User: The target is an HptB-dependent secretion and biofilm anti anti-sigma factor from Marinagarivorans, and the binder is a nanobody.

Target: MIVEERENGKFILVLDDVFDFKRVEEFRACYEGISLEKSKEVSIDFTHTRYMDSSALGMLLNVKNYFKSSSATIKIVSVNEQIRKILTISRFDQRFVIE

Starting design: DVQLVESGGGLVQAGGSLRVSCAASGRTFSRYAFGWFRQAPGKEREFVAAINRSGGSTYYADSVKGRFTISRDSAKNTVYLQMNSLKPEDTAVYYCAAVRSLIITGSGYEKLFKYWGQGTQVTVSS

Backbone model:
Amino acid sequence: MIVEERENGKFILVLDDVFDFKRVEEFRACYEGISLEKSKEVSIDFTHTRYMDSSALGMLLNVKNYFKSSSATIKIVSVNEQIRKILTISRFDQRFVIE
Amino acid sequence: DVQLVESGGGLVQAGGSLRVSCAASGRTFSRYAFGWFRQAPGKEREFVAAINRSGGSTYYADSVKGRFTISRDSAKNTVYLQMNSLKPEDTAVYYCAAVRSLIITGSGYEKLFKYWGQGTQVTVSS
């Protein structure tokens, strides 16, 4: 996984091809490395992600909770059709900006 | 853009050591995270090691952990892979890769890396 820093407090966390329970520590290391004070937007980028499991939903909630005290908007971006359906069924469109 | 050129490959006896280098030119070196990947004949390219842009965090494939060390030298715009206790199964073409990133973690999924060198051959004889 990588974190790209953009201008204006925007950060992009780019996921690998699989987003599952084995990635919990990698995902946490990525988003905990983002400055709470500098961040205005954090996008979780699913461009390369073909698969996620049920623990991935909890991992997404954990990143949102980590930024709860900041003003940062947490986005989910570039999901494929199947992952979008999973997120919608799980009511994540009510908790995250999904683009 | 960044251009990457690997060097320092060669033939080495099993149990020996070798250091390969990746010279980076072009845009600012300090904006990039780097990785080493390798490809043995008839196999898929696999992750070896990665280093973040500050040099404070490193990641290794399980097969090389404890034997290989990735490092970077911003004064020389160079990334190194120190390979110790070499085995015949370490025989491969070694590729340097780069991505403009604040943080890199884990398996080093190769599609995350945008810039690639042409590779340097490492051959470990028994």

How does this design sit on the target?

Expert: It binds through CDR3 in the model. All structures and binding outcomes here come from computation, not experiment. Residues are numbered sequentially along each chain, not by an antibody scheme.

The binder's L102 and I103 form backbone hydrogen bonds with V3 in the target's first strand, and T105 does likewise with target M1. Their side chains reach target F11 and a helix carrying E26, C30 and G33. Binder V99 and I104 rest on target I2, L112 on target M1 and V14, and Y109 on the target's loop residues D16, D17 and H48.

User: What does S101A do?

Expert: Predicted affinity is much higher, making this variant the current lead. Serine hydrogen-bonds to the backbone of target V3, whereas alanine sits against target I2, and binder S107 gains a hydrogen bond to the target's M1 backbone. A small nonpolar group seems to suit this spot better than a hydroxyl.

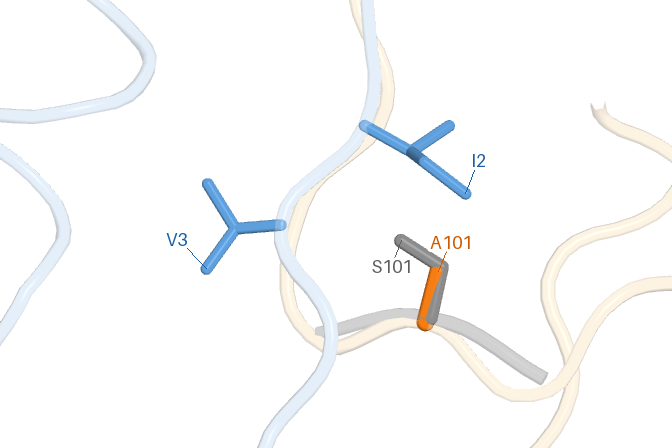
S101A beside target I2 and V3, with the old side chain gray, the new one orange and target residues blue. Each close-up shows one of several predicted models, with close polar atoms joined by dashes; the description keeps to bonds found in a majority of the models.

User: With A101 in place, what about Y109N?

Expert: Computed binding goes down. Tyrosine lies against target D16, D17 and H48, which the shorter asparagine only grazes. Binder T105 gains a hydrogen bond to target E26, but that apparently cannot make up for the ring's broad surface.

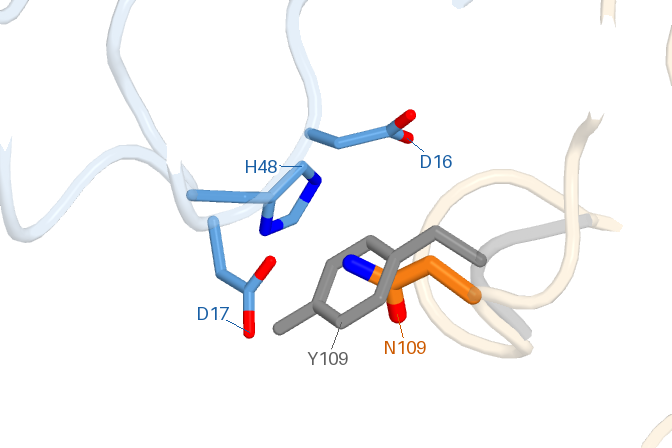
Y109N with target D16, D17 and H48.

User: And Y109N+L112W?

Expert: The pair comes out behind the current lead in the prediction. Tryptophan keeps leucine's contacts with target I2 and V14 and trades M1 for L15, D16 and H48, while N109 only brushes target D16. Binder A101 leaves target I2, and S107 loses its bond to target M1. The larger residue does not rescue Y109N, though its own effect is not isolated.

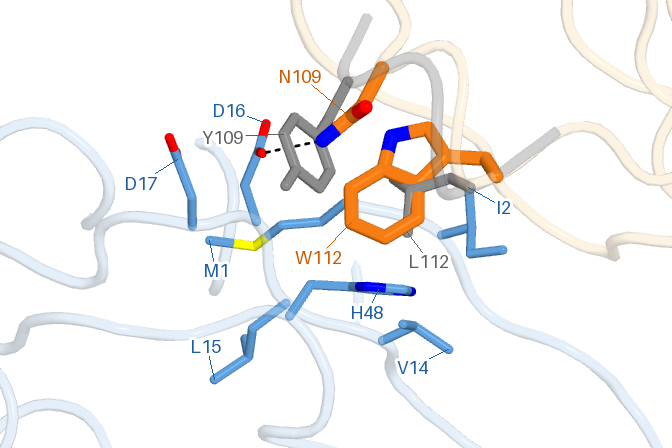
Y109N+L112W among target M1, I2, V14, L15, D16, D17 and H48.

User: How does V99I fare?

Expert: It is predicted to bind far more weakly. Valine rests on target I2, but isoleucine, though larger, only skims target I2 and E4, and binder S107 loses its bond to target M1. The extra carbon may disturb how the loop seats.

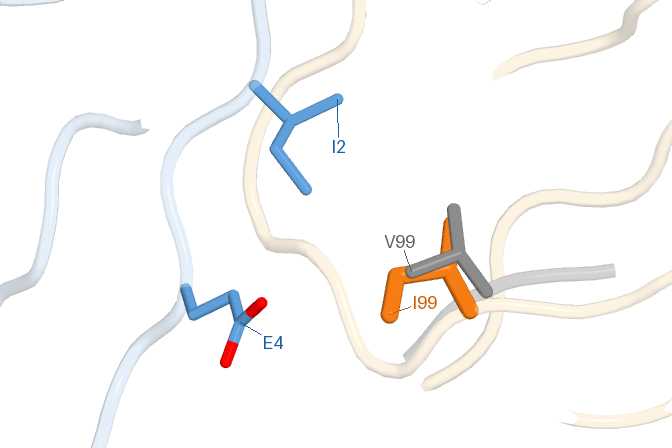
V99I near target I2 and E4.

User: What happens with Y109L?

Expert: Predicted affinity is lower. Leucine keeps the contact with target D16 but gives up D17 and H48, and the bond from binder S107 to target M1 disappears. Hydrophobicity alone seems insufficient here, and a flat ring probably spans these loops better.

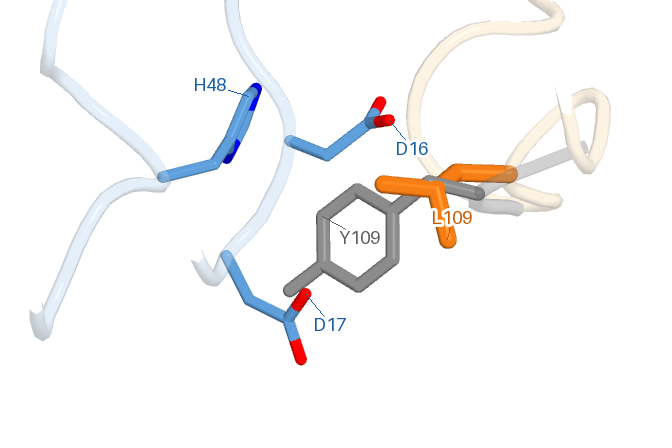
Y109L beside target D16, D17 and H48.

User: What about I104V?

Expert: This variant falls behind in the prediction. Valine touches target I2 just as isoleucine does, binder G106 gains a backbone hydrogen bond to target E26, and binder L112 reaches target H48. The contacts do not explain the decline, although valine does offer less nonpolar surface to bury.

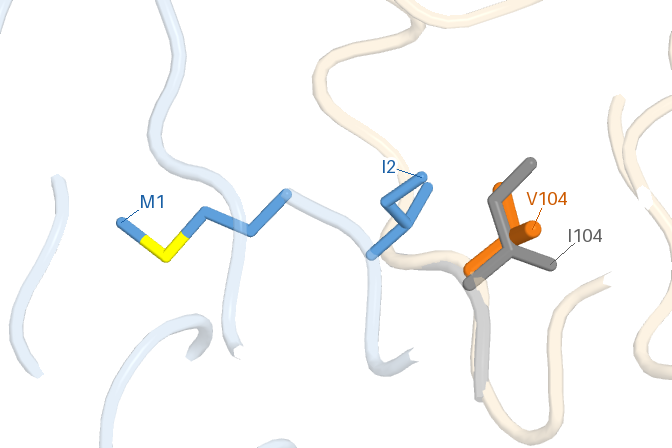
I104V with target M1 and I2.

User: What comes of A101Y+Y109H?

Expert: Computed binding drops sharply. The model finds no reliable placement for the nanobody, so there are no new contacts to read. Tyrosine might crowd alanine's spot beside target I2, and histidine might cover the target's loops less well, but the effects cannot be separated.

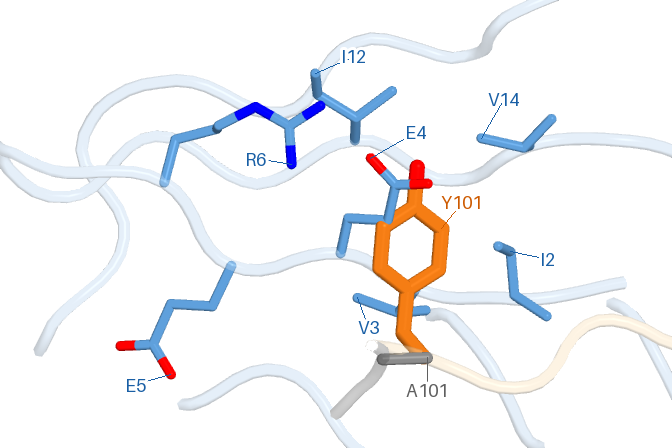
A101Y, with the variant laid onto the earlier design's pose, near target I2 through R6, I12 and V14.

User: And T105L?

Expert: Predicted affinity is much lower. Leucine retains the backbone pairing with target M1 and adds target A29 to the contacts with E26 and C30. Threonine's additional hydrogen bond to the M1 backbone goes, as does that of binder S107. Those losses may contribute, or the branched leucine may fit poorly against the helix.

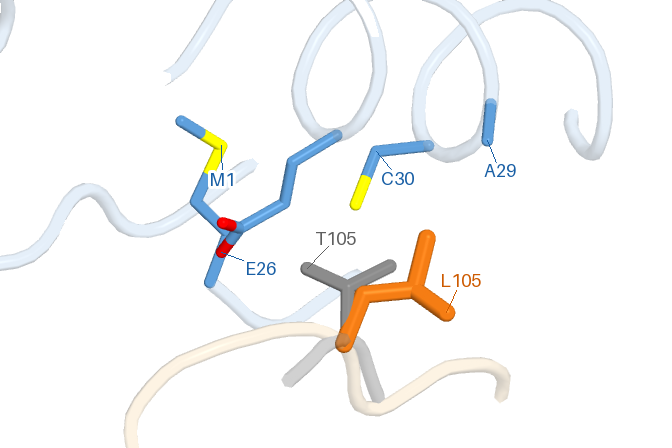
T105L with target M1, E26, A29 and C30.

User: How does L112Y compare?

Expert: It is predicted to bind more weakly than the current lead. Tyrosine keeps target I2 and V14, exchanges M1 for H48, and hydrogen-bonds to target L15 and D16. Binder T105 also gains a bond to target E26. However, binder Y109 loses target D16 and D17, suggesting that the two tyrosines compete for one patch.

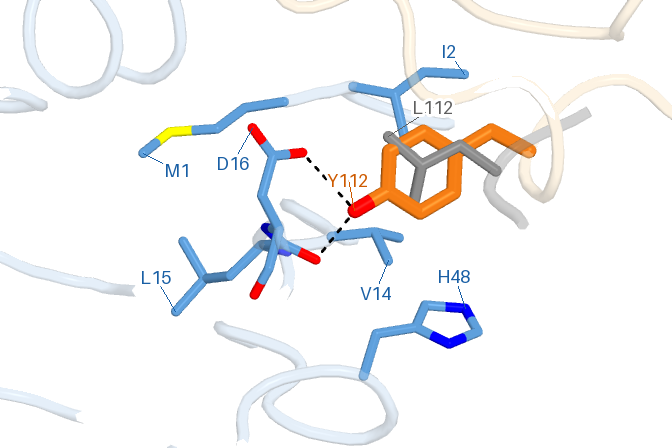
L112Y among target M1, I2, V14, L15, D16 and H48.

User: What does K111R do?

Expert: Computed binding goes down steeply. Lysine and arginine are both positively charged and both lie against target H48, so the contacts leave this result unexplained.

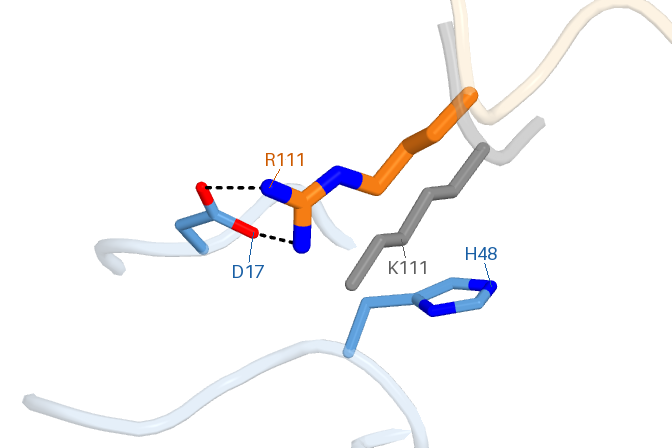
K111R near target D17 and H48.

User: What about T105M?

Expert: It comes out ahead in the prediction and joins S101A in the current lead. Methionine keeps the backbone pairing with target M1 and touches target E26, A29 and C30, while the extra bonds to M1 from threonine and binder S107 are lost.

Leucine shows the same gains and losses with the opposite outcome, so those alone cannot decide the matter. Plausibly, the flexible, unbranched methionine settles against the helix in a way leucine cannot.

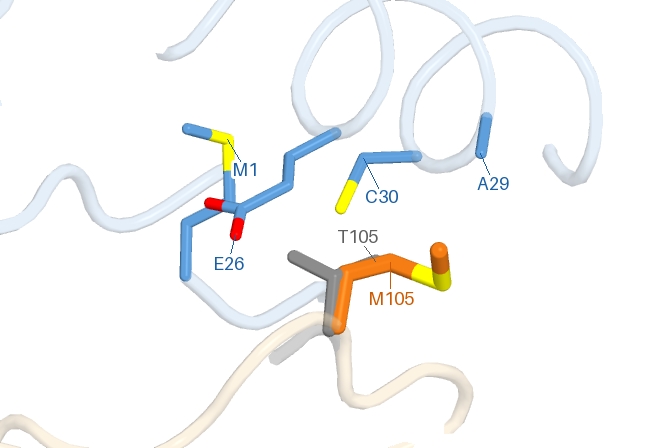
T105M with target M1, E26, A29 and C30.

User: On that background, how does Y109F+F113Y fare?

Expert: Predicted affinity is much higher, and both changes enter the current lead. F109 covers target D16, D17 and H48 as tyrosine does, so those contacts do not need the hydroxyl. Binder position 113 makes no lasting target contact with either residue, though it could influence the loop's shape. Neither change appears alone, so the credit belongs to the pair.

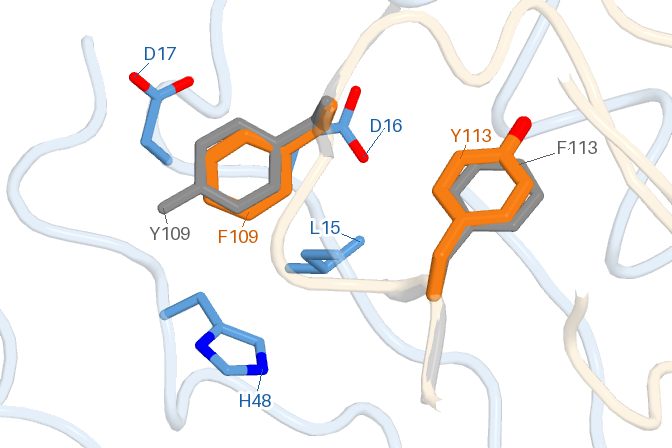
Y109F+F113Y with target L15, D16, D17 and H48.

User: What happens with L102W+F109N?

Expert: The variant lands far behind in the prediction, with no dependable bound arrangement. In the current lead, L102 lies on target V3 and F11, where tryptophan may be too bulky. Asparagine removes the ring at binder position 109 and is already unfavorable in an earlier variant, so either change could be responsible.

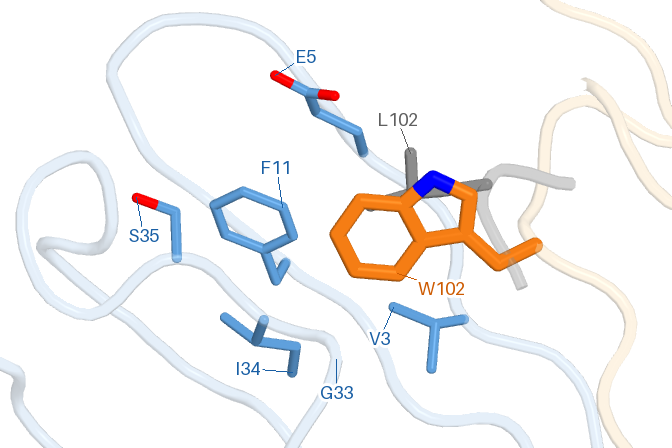
L102W near target V3, E5, F11, G33, I34 and S35.

User: And L112Y, now that the binder carries F109?

Expert: Computed binding falls a long way. Leucine touches target M1 and V14. Tyrosine adds target I2, L15 and D16 and hydrogen-bonds to the backbones of M1, V14 and D16, while binder K111 picks up target H48.

This time position 109 keeps its contacts, so competition between rings cannot explain both L112Y results. The site may simply prefer a compact nonpolar residue, however many contacts a larger one makes.

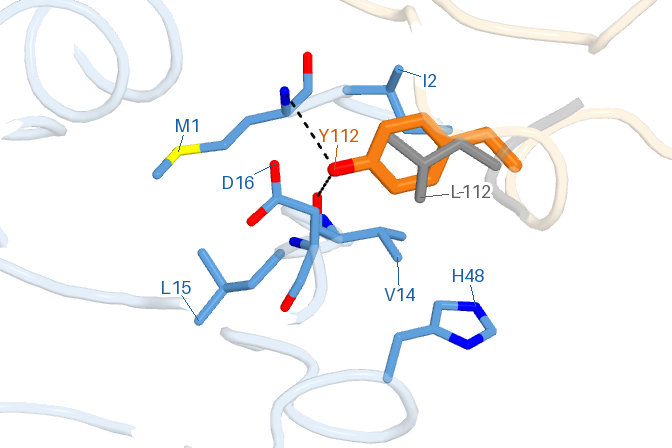
L112Y beside target M1, I2, V14, L15, D16 and H48.

User: What does A101N do?

Expert: Predicted affinity is far lower, and the nanobody's position on the target becomes uncertain. Alanine's methyl group sits against target I2, and asparagine is both larger and more polar. Together with the serine and tyrosine results, this suggests a tight, nonpolar space.

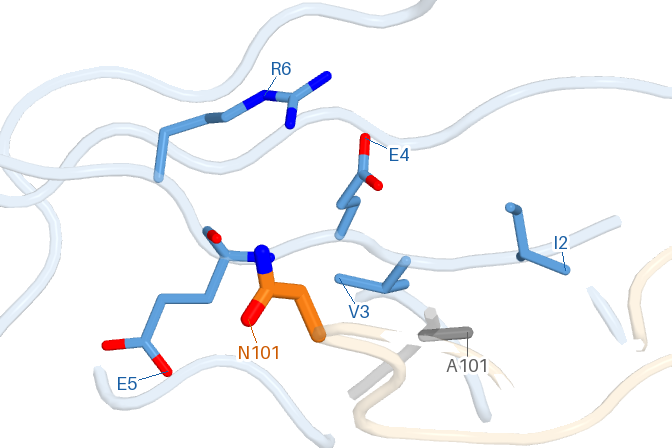
A101N with target I2, V3, E4, E5 and R6.

User: How about L102F?

Expert: It is predicted to bind much more weakly. Phenylalanine preserves leucine's backbone bond to target V3 and its contacts with V3 and F11, and also reaches target E5. No lost contact accounts for the drop, but a rigid ring may fit this space poorly, which would agree with the tryptophan variant.

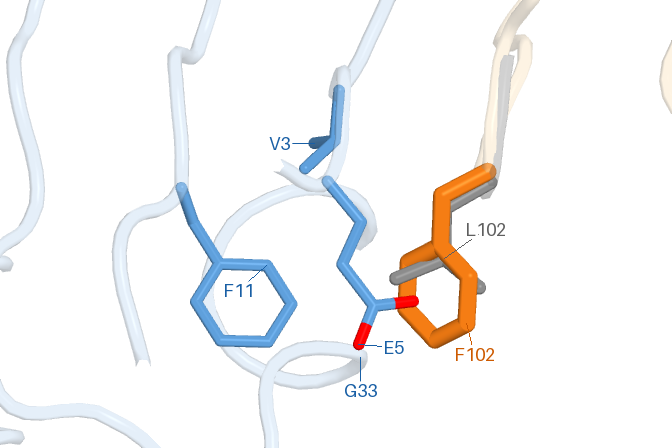
L102F beside target V3, E5, F11 and G33.

User: Which design is best overall?

Expert: S101A+T105M+Y109F+F113Y, which has much higher predicted affinity than the start and a confidently modelled interface.

Final design: DVQLVESGGGLVQAGGSLRVSCAASGRTFSRYAFGWFRQAPGKEREFVAAINRSGGSTYYADSVKGRFTISRDSAKNTVYLQMNSLKPEDTAVYYCAAVRALIIMGSGFEKLYKYWGQGTQVTVSS

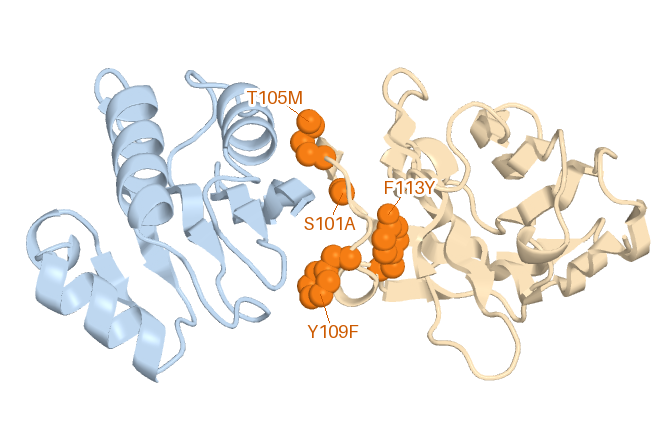
The whole final complex, with the target pale blue, the binder pale orange and side chains that differ from the start as orange spheres.

User: So what does this target want from a binder?

Expert: The predictions favor a CDR3 that pairs its backbone with target M1 and V3, through binder positions 102, 103 and 105, and surrounds that strand with well-fitted nonpolar side chains. That means a small alanine at 101 and isoleucine at 104 against target I2, leucine at 102 on target V3 and F11, and leucine at 112 on target M1 and V14. Toward the target's helix, they favor a flexible methionine at 105, alongside binder I103, which is never varied. Over target D16, D17 and H48, they favor a six-membered aromatic ring at 109, best as phenylalanine together with binder Y113.

They disfavor larger or polar residues at binder position 101, aromatics at 102 or 112, asparagine or leucine at 109, and leucine at 105. Even the conservative changes V99I, I104V and K111R lower computed binding. In these predictions, side-chain shape appears to matter more than added contacts or hydrogen bonds.